# Side-chain edits in a minibinder for archaeal dihydroneopterin aldolase

The target was an archaeal dihydroneopterin aldolase.

Target sequence: MSDFMPIQVGLESYSIRASHGAFDWEREQEQTFVVSVWATIIGEPRGEDLSASLDYGLIQTWIDKAFLEMESAHLLEELAARIVDQAISQSVVSALKIRIEKPEAPLPHAGGLAVIEKTWQRGE

Starting binder sequence: SSEGERRALAEKIRRQMAEIRRMLDDLERDFDRLSAEERKAALSAISDAMKAALENIQLFHALFGPSLEFTEAWPEAVQRYMELSARHRRATQ

Predicted complex (target, then binder):
Amino acid sequence: MSDFMPIQVGLESYSIRASHGAFDWEREQEQTFVVSVWATIIGEPRGEDLSASLDYGLIQTWIDKAFLEMESAHLLEELAARIVDQAISQSVVSALKIRIEKPEAPLPHAGGLAVIEKTWQRGE
Amino acid sequence: SSEGERRALAEKIRRQMAEIRRMLDDLERDFDRLSAEERKAALSAISDAMKAALENIQLFHALFGPSLEFTEAWPEAVQRYMELSARHRRATQ
């Protein structure tokens, strides 16, 4: 087995309140979103430093900027794209998997979970 | 009666959804001749109407169980609203 394996660093199920959605009322009032991001790191795993905790904090910053520091989005895909745009500047990141859950989506029935997933790979 | 209450709420939802479809039809037909401000006002009115209808649809399903009629009508209206909203945003860039 090669020692050259990619490492995934993730922030899973980060709950954030923000105002996004296709409808005016969704952009005028906060709702809960649950966001998970997994980044694939280029390079050899060493395991000697606690860079993973710094990486988690950076991932949280990407999400905070995407959801809180820019104008309201109409589509969940826009929010996912904002997170990719933040991550692109980190050359060690070769891929992302992003999951955004919208538990308060305006559905006609109780039940179900509205979700999008986006994957990105450097060089797409 | 319970059946009478069910029928009354269903008719109210049908009237709400018919008005939403009429507003969507009008906006789609008139889109190019309307100003950006007129399109925004129309989209806002449709959004408000859809919120009110959704509240009644959710109430109906909570009281009387799922209805295929309203479960199918809602996504159709949402898709049309989202398409017109996106078209408006592109036209105002």

All structures here are predictions, and every verdict on binding was computed from them rather than measured.

## 1. E37->A + K51->Q + M82->I

This mutant was predicted to bind more tightly than the starting design and became the incumbent. On the binder's second helix, position 37 made no steady contact in either form, while Q51 rested against target W25 as the lysine had. On the third helix, I82 took over methionine's contact with target A22. Binder Q58 also gained packing against target P108, but the credit could not be assigned to any one edit.

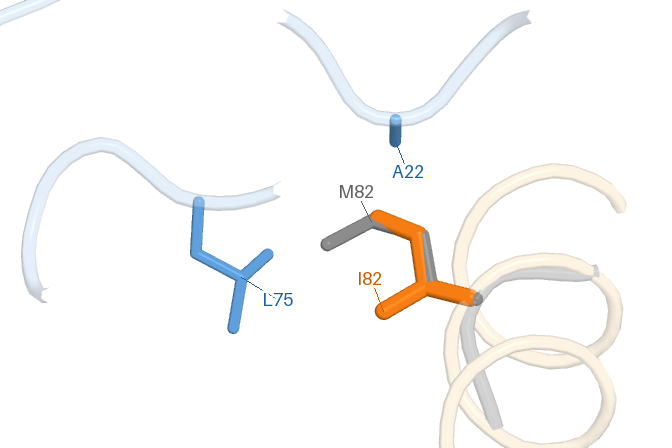
M82->I near target A22 and L75, with the old side chain in gray, the new one in orange and target residues in blue. Only one of the repeated predictions is pictured each time, with dashes for its possible hydrogen bonds; the text counts only contacts that most of the models share.

## 2. S85->D

A predicted gain followed from this single edit, which was carried forward. The serine, on the third helix, had only grazed target H74, whereas the aspartate formed a hydrogen bond with it. Binder Y81 also came to lie against target A22. A carboxylate is a good partner for a histidine NH, so the new bond was the likeliest source of the improvement.

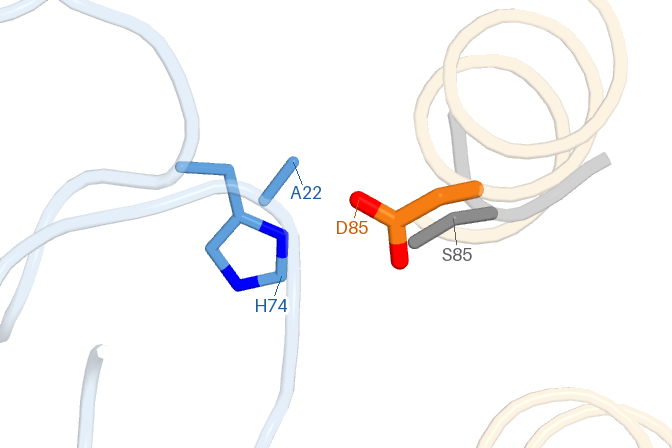
S85->D beside target A22 and H74.

## 3. L54->Q + D85->E + R89->G

The mutant ranked far lower than the incumbent and was discarded. No reliable binding arrangement emerged. In the incumbent, L54 on the second helix lay against target P106, D85 hydrogen-bonded to target H74, and R89 on the third helix both bonded to and packed against H74 while forming a salt bridge with target E78. Glycine could supply none of arginine's side-chain contacts, though the polar glutamine or longer acid may also have contributed.

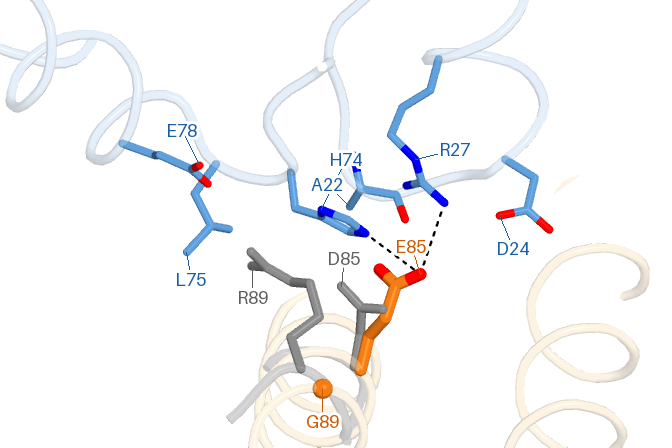
D85->E + R89->G, with target residues including H74, L75 and E78.

## 4. S47->G + L54->W + Q58->K

These second-helix edits were predicted to impair binding severely and were not kept. S47 had packed against target D24 and hydrogen-bonded to its backbone; glycine instead made a backbone hydrogen bond to target W25. W54 spread from target P106 onto L107 and P108, but K58 lost glutamine's bond to the L107 backbone and its contact with P108. Binder T71 gained target H109, while I57 and H61 lost packing on P108 and V78 left target F23. The bulky tryptophan may have displaced its neighbours.

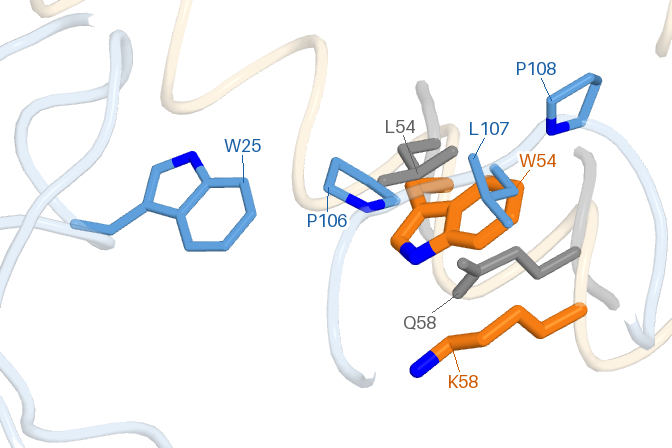
L54->W + Q58->K near target W25, P106, L107 and P108.

## 5. H61->L + V78->I + Y81->H

By the score, this mutant was far inferior, and the incumbent stood. L61, on the second helix, still touched target P108 and H109 but could not reproduce histidine's hydrogen bond to the P108 backbone. On the third helix, I78 only brushed target F23, against which valine had packed. H81 kept F23 but lost both tyrosine's packing on target A22 and its bond to that backbone. New contact between binder L54 and P108 apparently did not compensate.

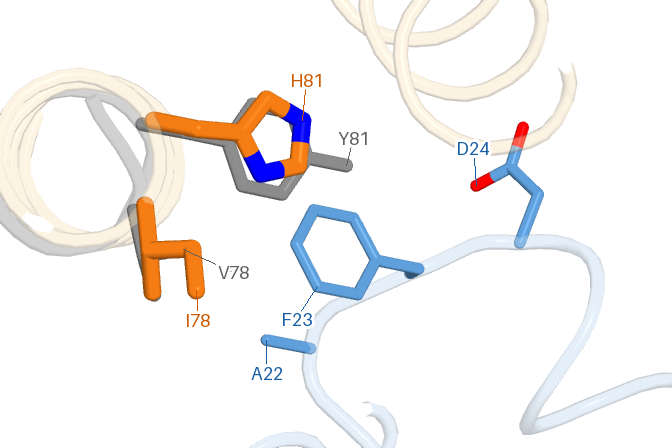
Y81->H + V78->I beside target A22, F23 and D24.

## 6. M50->F + L54->H + R89->K

A large predicted loss ruled this combination out. F50, on the second helix, added target W25 to methionine's contact with F23, and H54 remained on target P106. K89 preserved the salt bridge to target E78 but lost H74. Binder W74 and P75 gained contacts with target P106 and P108, respectively, yet binder Q58 and H61 lost their bonds to the target backbone and I57 left P108. Extra packing seemed a poor exchange for these polar anchors.

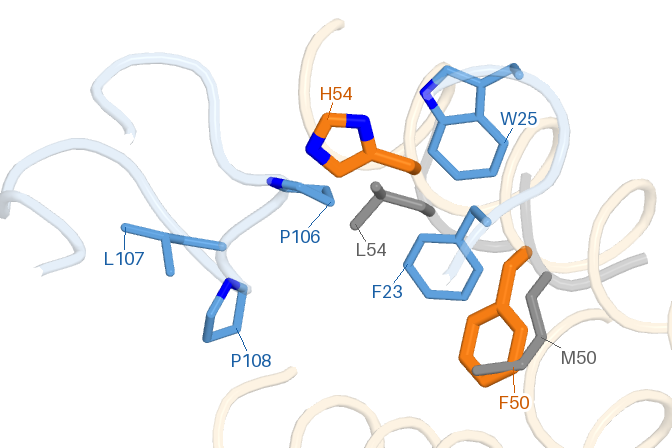
L54->H + M50->F near target F23, W25, P106 and P108.

## 7. T71->L + Y81->F

This pair of third-helix edits was predicted to improve binding, and the mutant became the incumbent. T71, which had bonded to target H109 in the starting design, by now had no steady contact; leucine reached target P108, as did binder L54. F81 retained the packing on target A22 and F23 while giving up tyrosine's hydrogen bond to the A22 backbone. Nonpolar coverage of the proline ring plausibly helped, although the edits were not tested separately. The hydroxyl was dispensable in this combination.

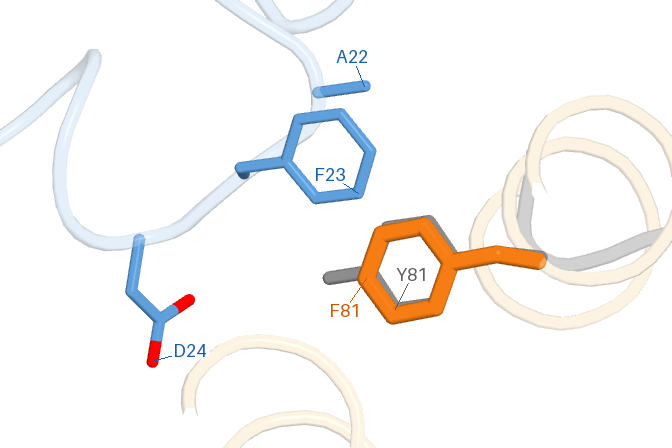
Y81->F beside target A22, F23 and D24.

## 8. L71->T + D85->I + R89->T

The mutant was predicted to bind far more weakly and was set aside. The restored T71 left target P108 and scarcely reached H109. I85 packed against target A22 and H74 but could not make aspartate's hydrogen bond, and T89 retained neither of arginine's partners, target H74 and E78. Binder Q58, P66 and V78 also lost packing. Removing both charged residues near H74 probably mattered, alongside the loss of the leucine.

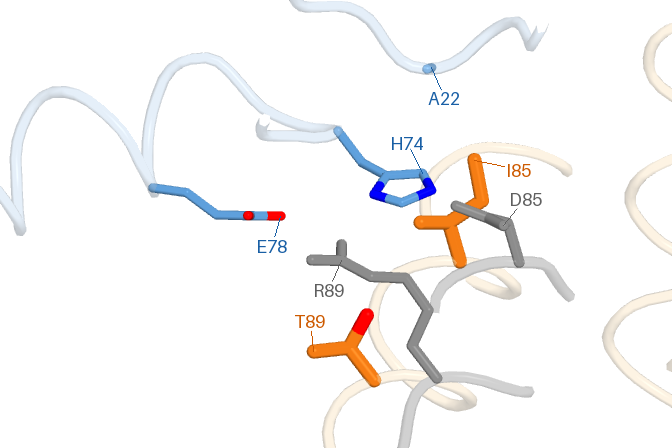
D85->I + R89->T near target A22, H74 and E78.

## 9. S44->A + Q58->N + H61->F

These edits ranked far below the incumbent, which was retained. The mutant could not be placed on the target with confidence. All three original second-helix residues had made hydrogen bonds: S44 to target D24, Q58 to the backbone of target L107, and H61 to that of P108. Alanine and phenylalanine lack the necessary polar groups, and asparagine may have been too short, so all three bonds could have been lost together.

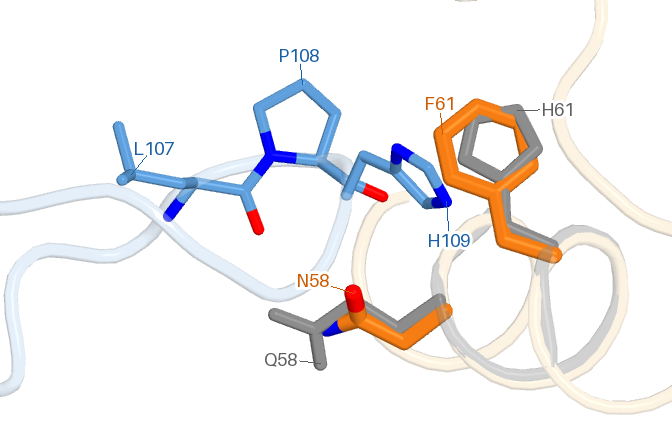
Q58->N + H61->F laid onto the earlier design's pose, beside target L107, P108 and H109.

## 10. S44->R + Q51->D + D85->E

Predicted binding was greatly impaired, and none of these edits was adopted. No dependable model of the complex resulted. The edits altered the serine bonded to target D24, the glutamine resting on target W25 and the aspartate bonded to target H74. Aspartate at 51 would offer an indole ring little nonpolar surface. Glutamate at 85 had now appeared in two poorly ranked mutants, hinting that reach mattered as well as charge, though it was never isolated.

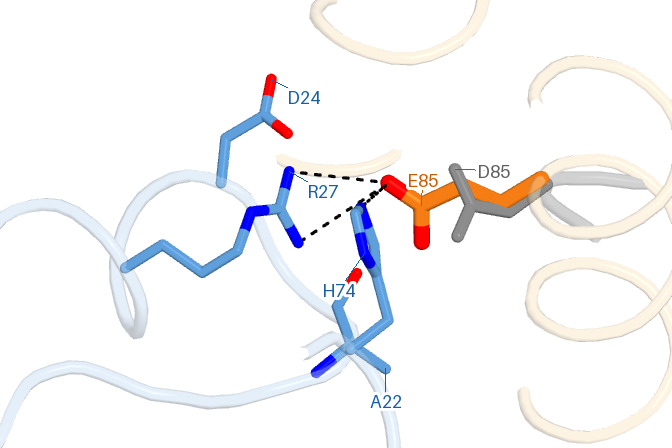
D85->E with target A22, D24, R27 and H74.

## 11. L71->I + R89->M

This mutant was inferior by the score and was dropped. I71 made only marginal contact with target P108, and binder Q58 also lost its packing there. Isoleucine branches closer to the backbone than leucine, which may have limited its reach. M89 still lay against target H74 but, being uncharged, gave up the salt bridge to target E78.

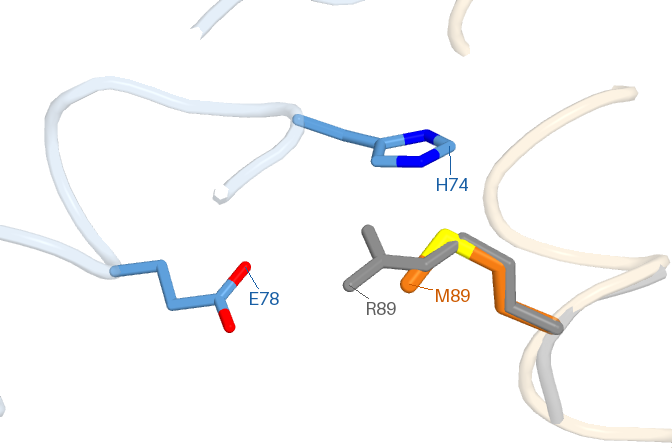
R89->M beside target H74 and E78.

## 12. L54->I + R89->Q

The outcome was a predicted loss, leaving the incumbent in place. L54 had spanned target P106 and P108, whereas isoleucine touched only P108. Like methionine, Q89 kept the contact with target H74 without the salt bridge to E78. Together with the earlier lysine, which did the reverse, this suggested that arginine was valuable for serving both partners at once.

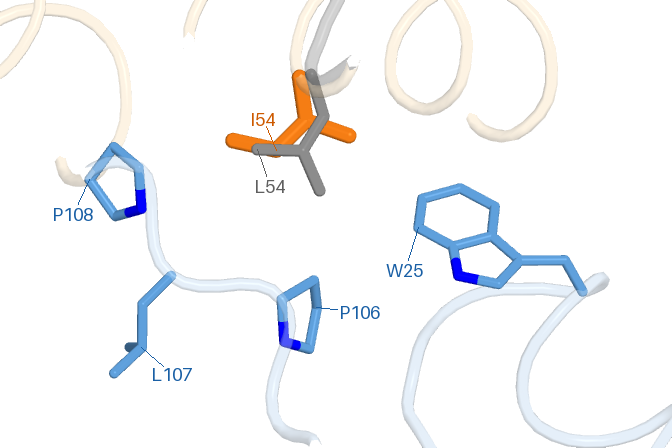
L54->I near target W25, P106, L107 and P108.

## 13. Q51->H + F81->L

The mutant was predicted to bind more weakly and was not carried forward. H51 packed against target W25, as glutamine had. L81 held target F23 but no longer covered A22, suggesting that phenylalanine's broad ring better spanned the pair. Binder W74 gained contact with F23 and a hydrogen bond to the backbone of target P106, without reversing the outcome.

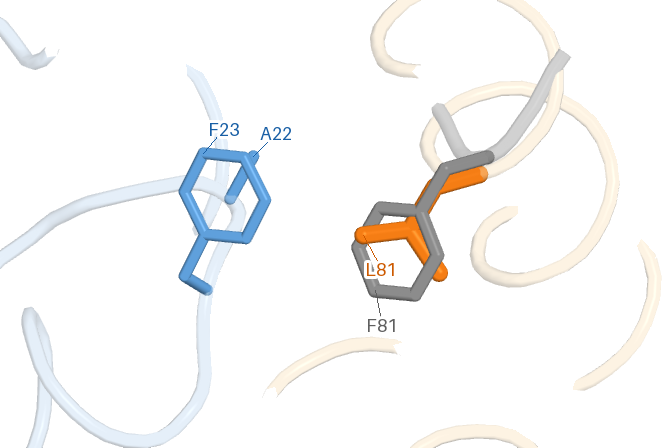
F81->L beside target A22 and F23.

## 14. Q51->F + F81->I + R89->T

A steep predicted loss excluded this mutant, whose position on the target was too uncertain to yield contacts. The incumbent's Q51 had rested on target W25, F81 on target A22 and F23, and R89 on target H74 and E78. The shorter, branched side chains at 81 and 89 may have failed to span their paired partners; the effect of F51 could not be separated.

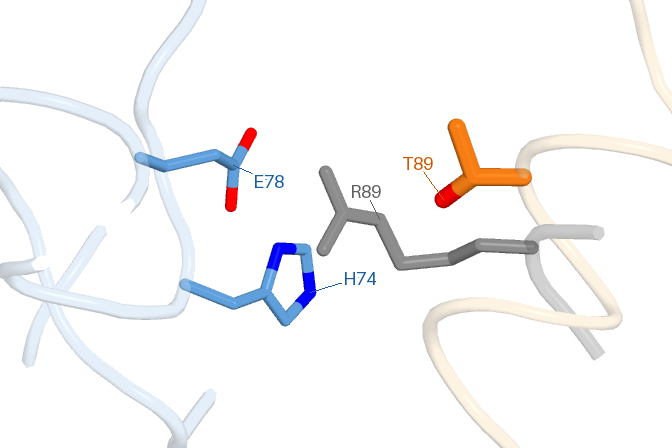
R89->T beside target H74 and E78.

## 15. S47->L + H61->W + W74->R

This mutant ranked far lower and was rejected, again without a credible bound arrangement. Leucine could not supply the hydroxyl of S47, which had bonded to the backbone of target D24. Tryptophan added bulk where H61 had fitted against target P108 and H109, and arginine replaced the third-helix W74 that had packed on P108. Crowding, or a charge beside the proline ring, might have disrupted the fit.

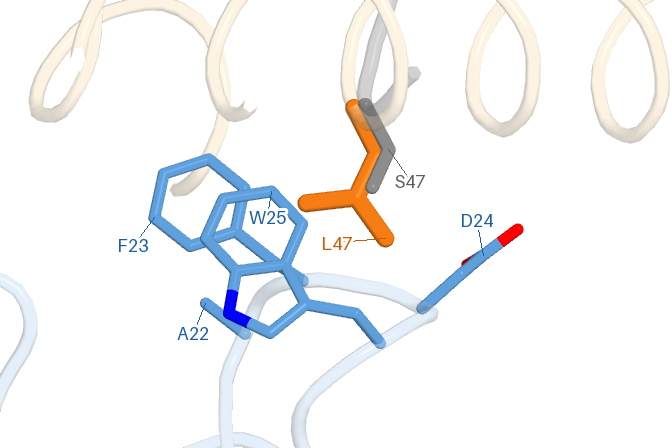
S47->L laid onto the earlier design's pose, near target A22, F23, D24 and W25.

## 16. Q51->L + H61->L

The two leucines were predicted to impair binding, so the incumbent remained. L51 stayed on target W25, and binder S47 gained hydrogen bonds to that residue. L61 preserved packing against target P108 and H109 but lost the bond to the P108 backbone, while binder L71 lost contact with the proline. As in mutant 5, a purely nonpolar residue appeared to do only part of histidine's job.

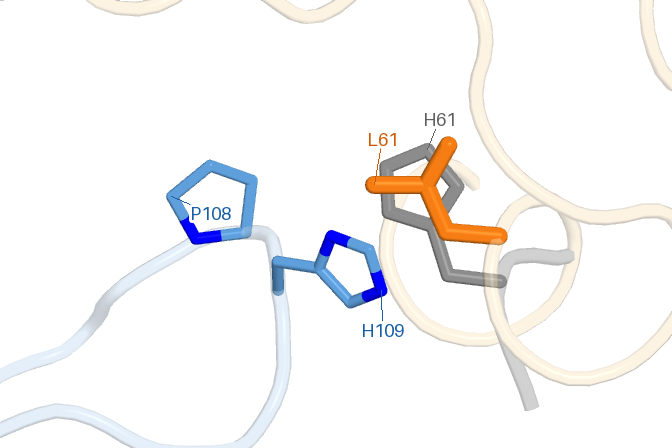
H61->L beside target P108 and H109.

## 17. I57->Y + L71->W

The score judged this mutant inferior, and it was not retained. Y57, on the second helix, kept isoleucine's contact with target P108, and W71 touched H109 as well as P108. However, binder H61 lost its bond to the P108 backbone, P66 in the binder's loop left H109, and I82 left target A22. Two large rings may have overfilled the space around the proline.

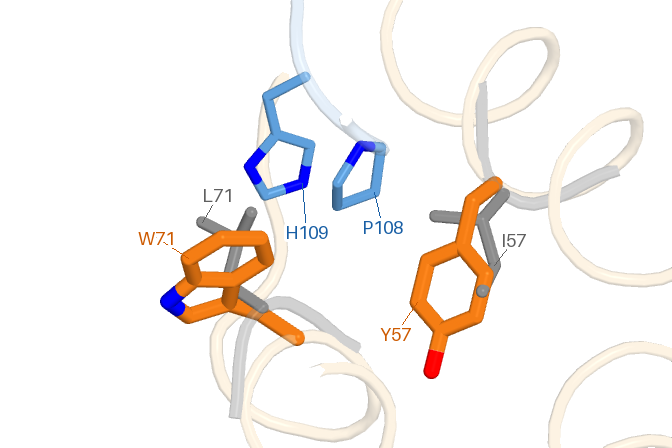
L71->W + I57->Y beside target P108 and H109.

## 18. L54->I + F81->Y + R89->W

Much weaker binding was predicted, and the incumbent was kept. Here I54 retained both target P106 and P108, while Y81 maintained the packing on target A22 and F23 and restored the bond to the A22 backbone. W89, however, lost target H74 and E78 and merely skimmed target E71. Binder I82 also lost contact with target L75. The contacts pointed mainly to the missing arginine, although its effect was not isolated.

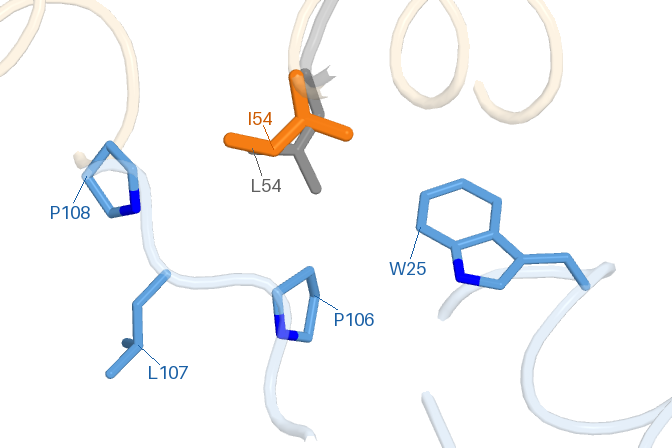
L54->I with target W25, P106, L107 and P108.

## The best design and what the predictions favored

Mutant 7 was the best overall, ranking far higher than the starting design with a confidently predicted interface. It carried E37->A + K51->Q + T71->L + Y81->F + M82->I + S85->D.

Final binder sequence: SSEGERRALAEKIRRQMAEIRRMLDDLERDFDRLSAAERKAALSAISDAMQAALENIQLFHALFGPSLEFLEAWPEAVQRFIELDARHRRATQ

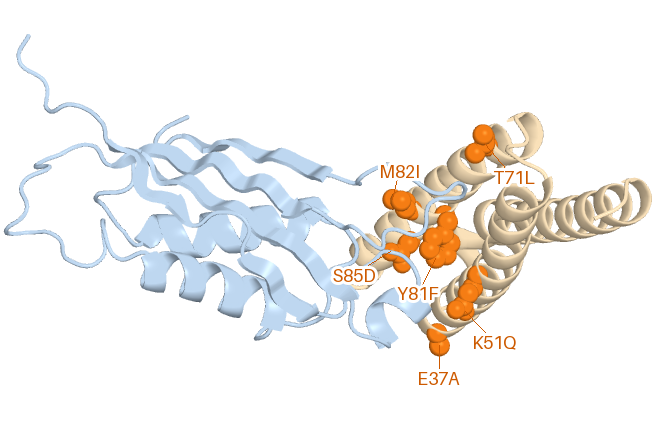
The whole final complex, with the target in pale blue, the binder in pale orange and the side chains that differ from the start as orange spheres.

Around the target loop from P106 to H109, the predictions favored close nonpolar packing combined with hydrogen bonds to the backbone. Binder L54, I57, L71 and W74 surrounded P108, with L54 also covering P106 and P66 meeting H109. Binder Q58 and H61 supplied the backbone bonds, calling for polar side chains of suitable reach.

At the target loop from A22 to W25, the favored binder offered hydrophobic M50, V78, F81 and I82 to A22 and F23, with the ring at 81 spanning both. Small hydroxyl-bearing S44 and S47 bonded to target D24, and Q51 lay against target W25.

At target H74 and E78, the predictions favored a short acid at binder position 85 and arginine at 89. S85->D was the only edit tested alone, so the other preferences remained inferences from combined edits. On that evidence, the changes to avoid were replacing R89, lengthening D85 or removing its charge, sacrificing the hydrogen bonds of Q58 and H61, shrinking the ring at 81, and crowding target P108 with additional large aromatic residues.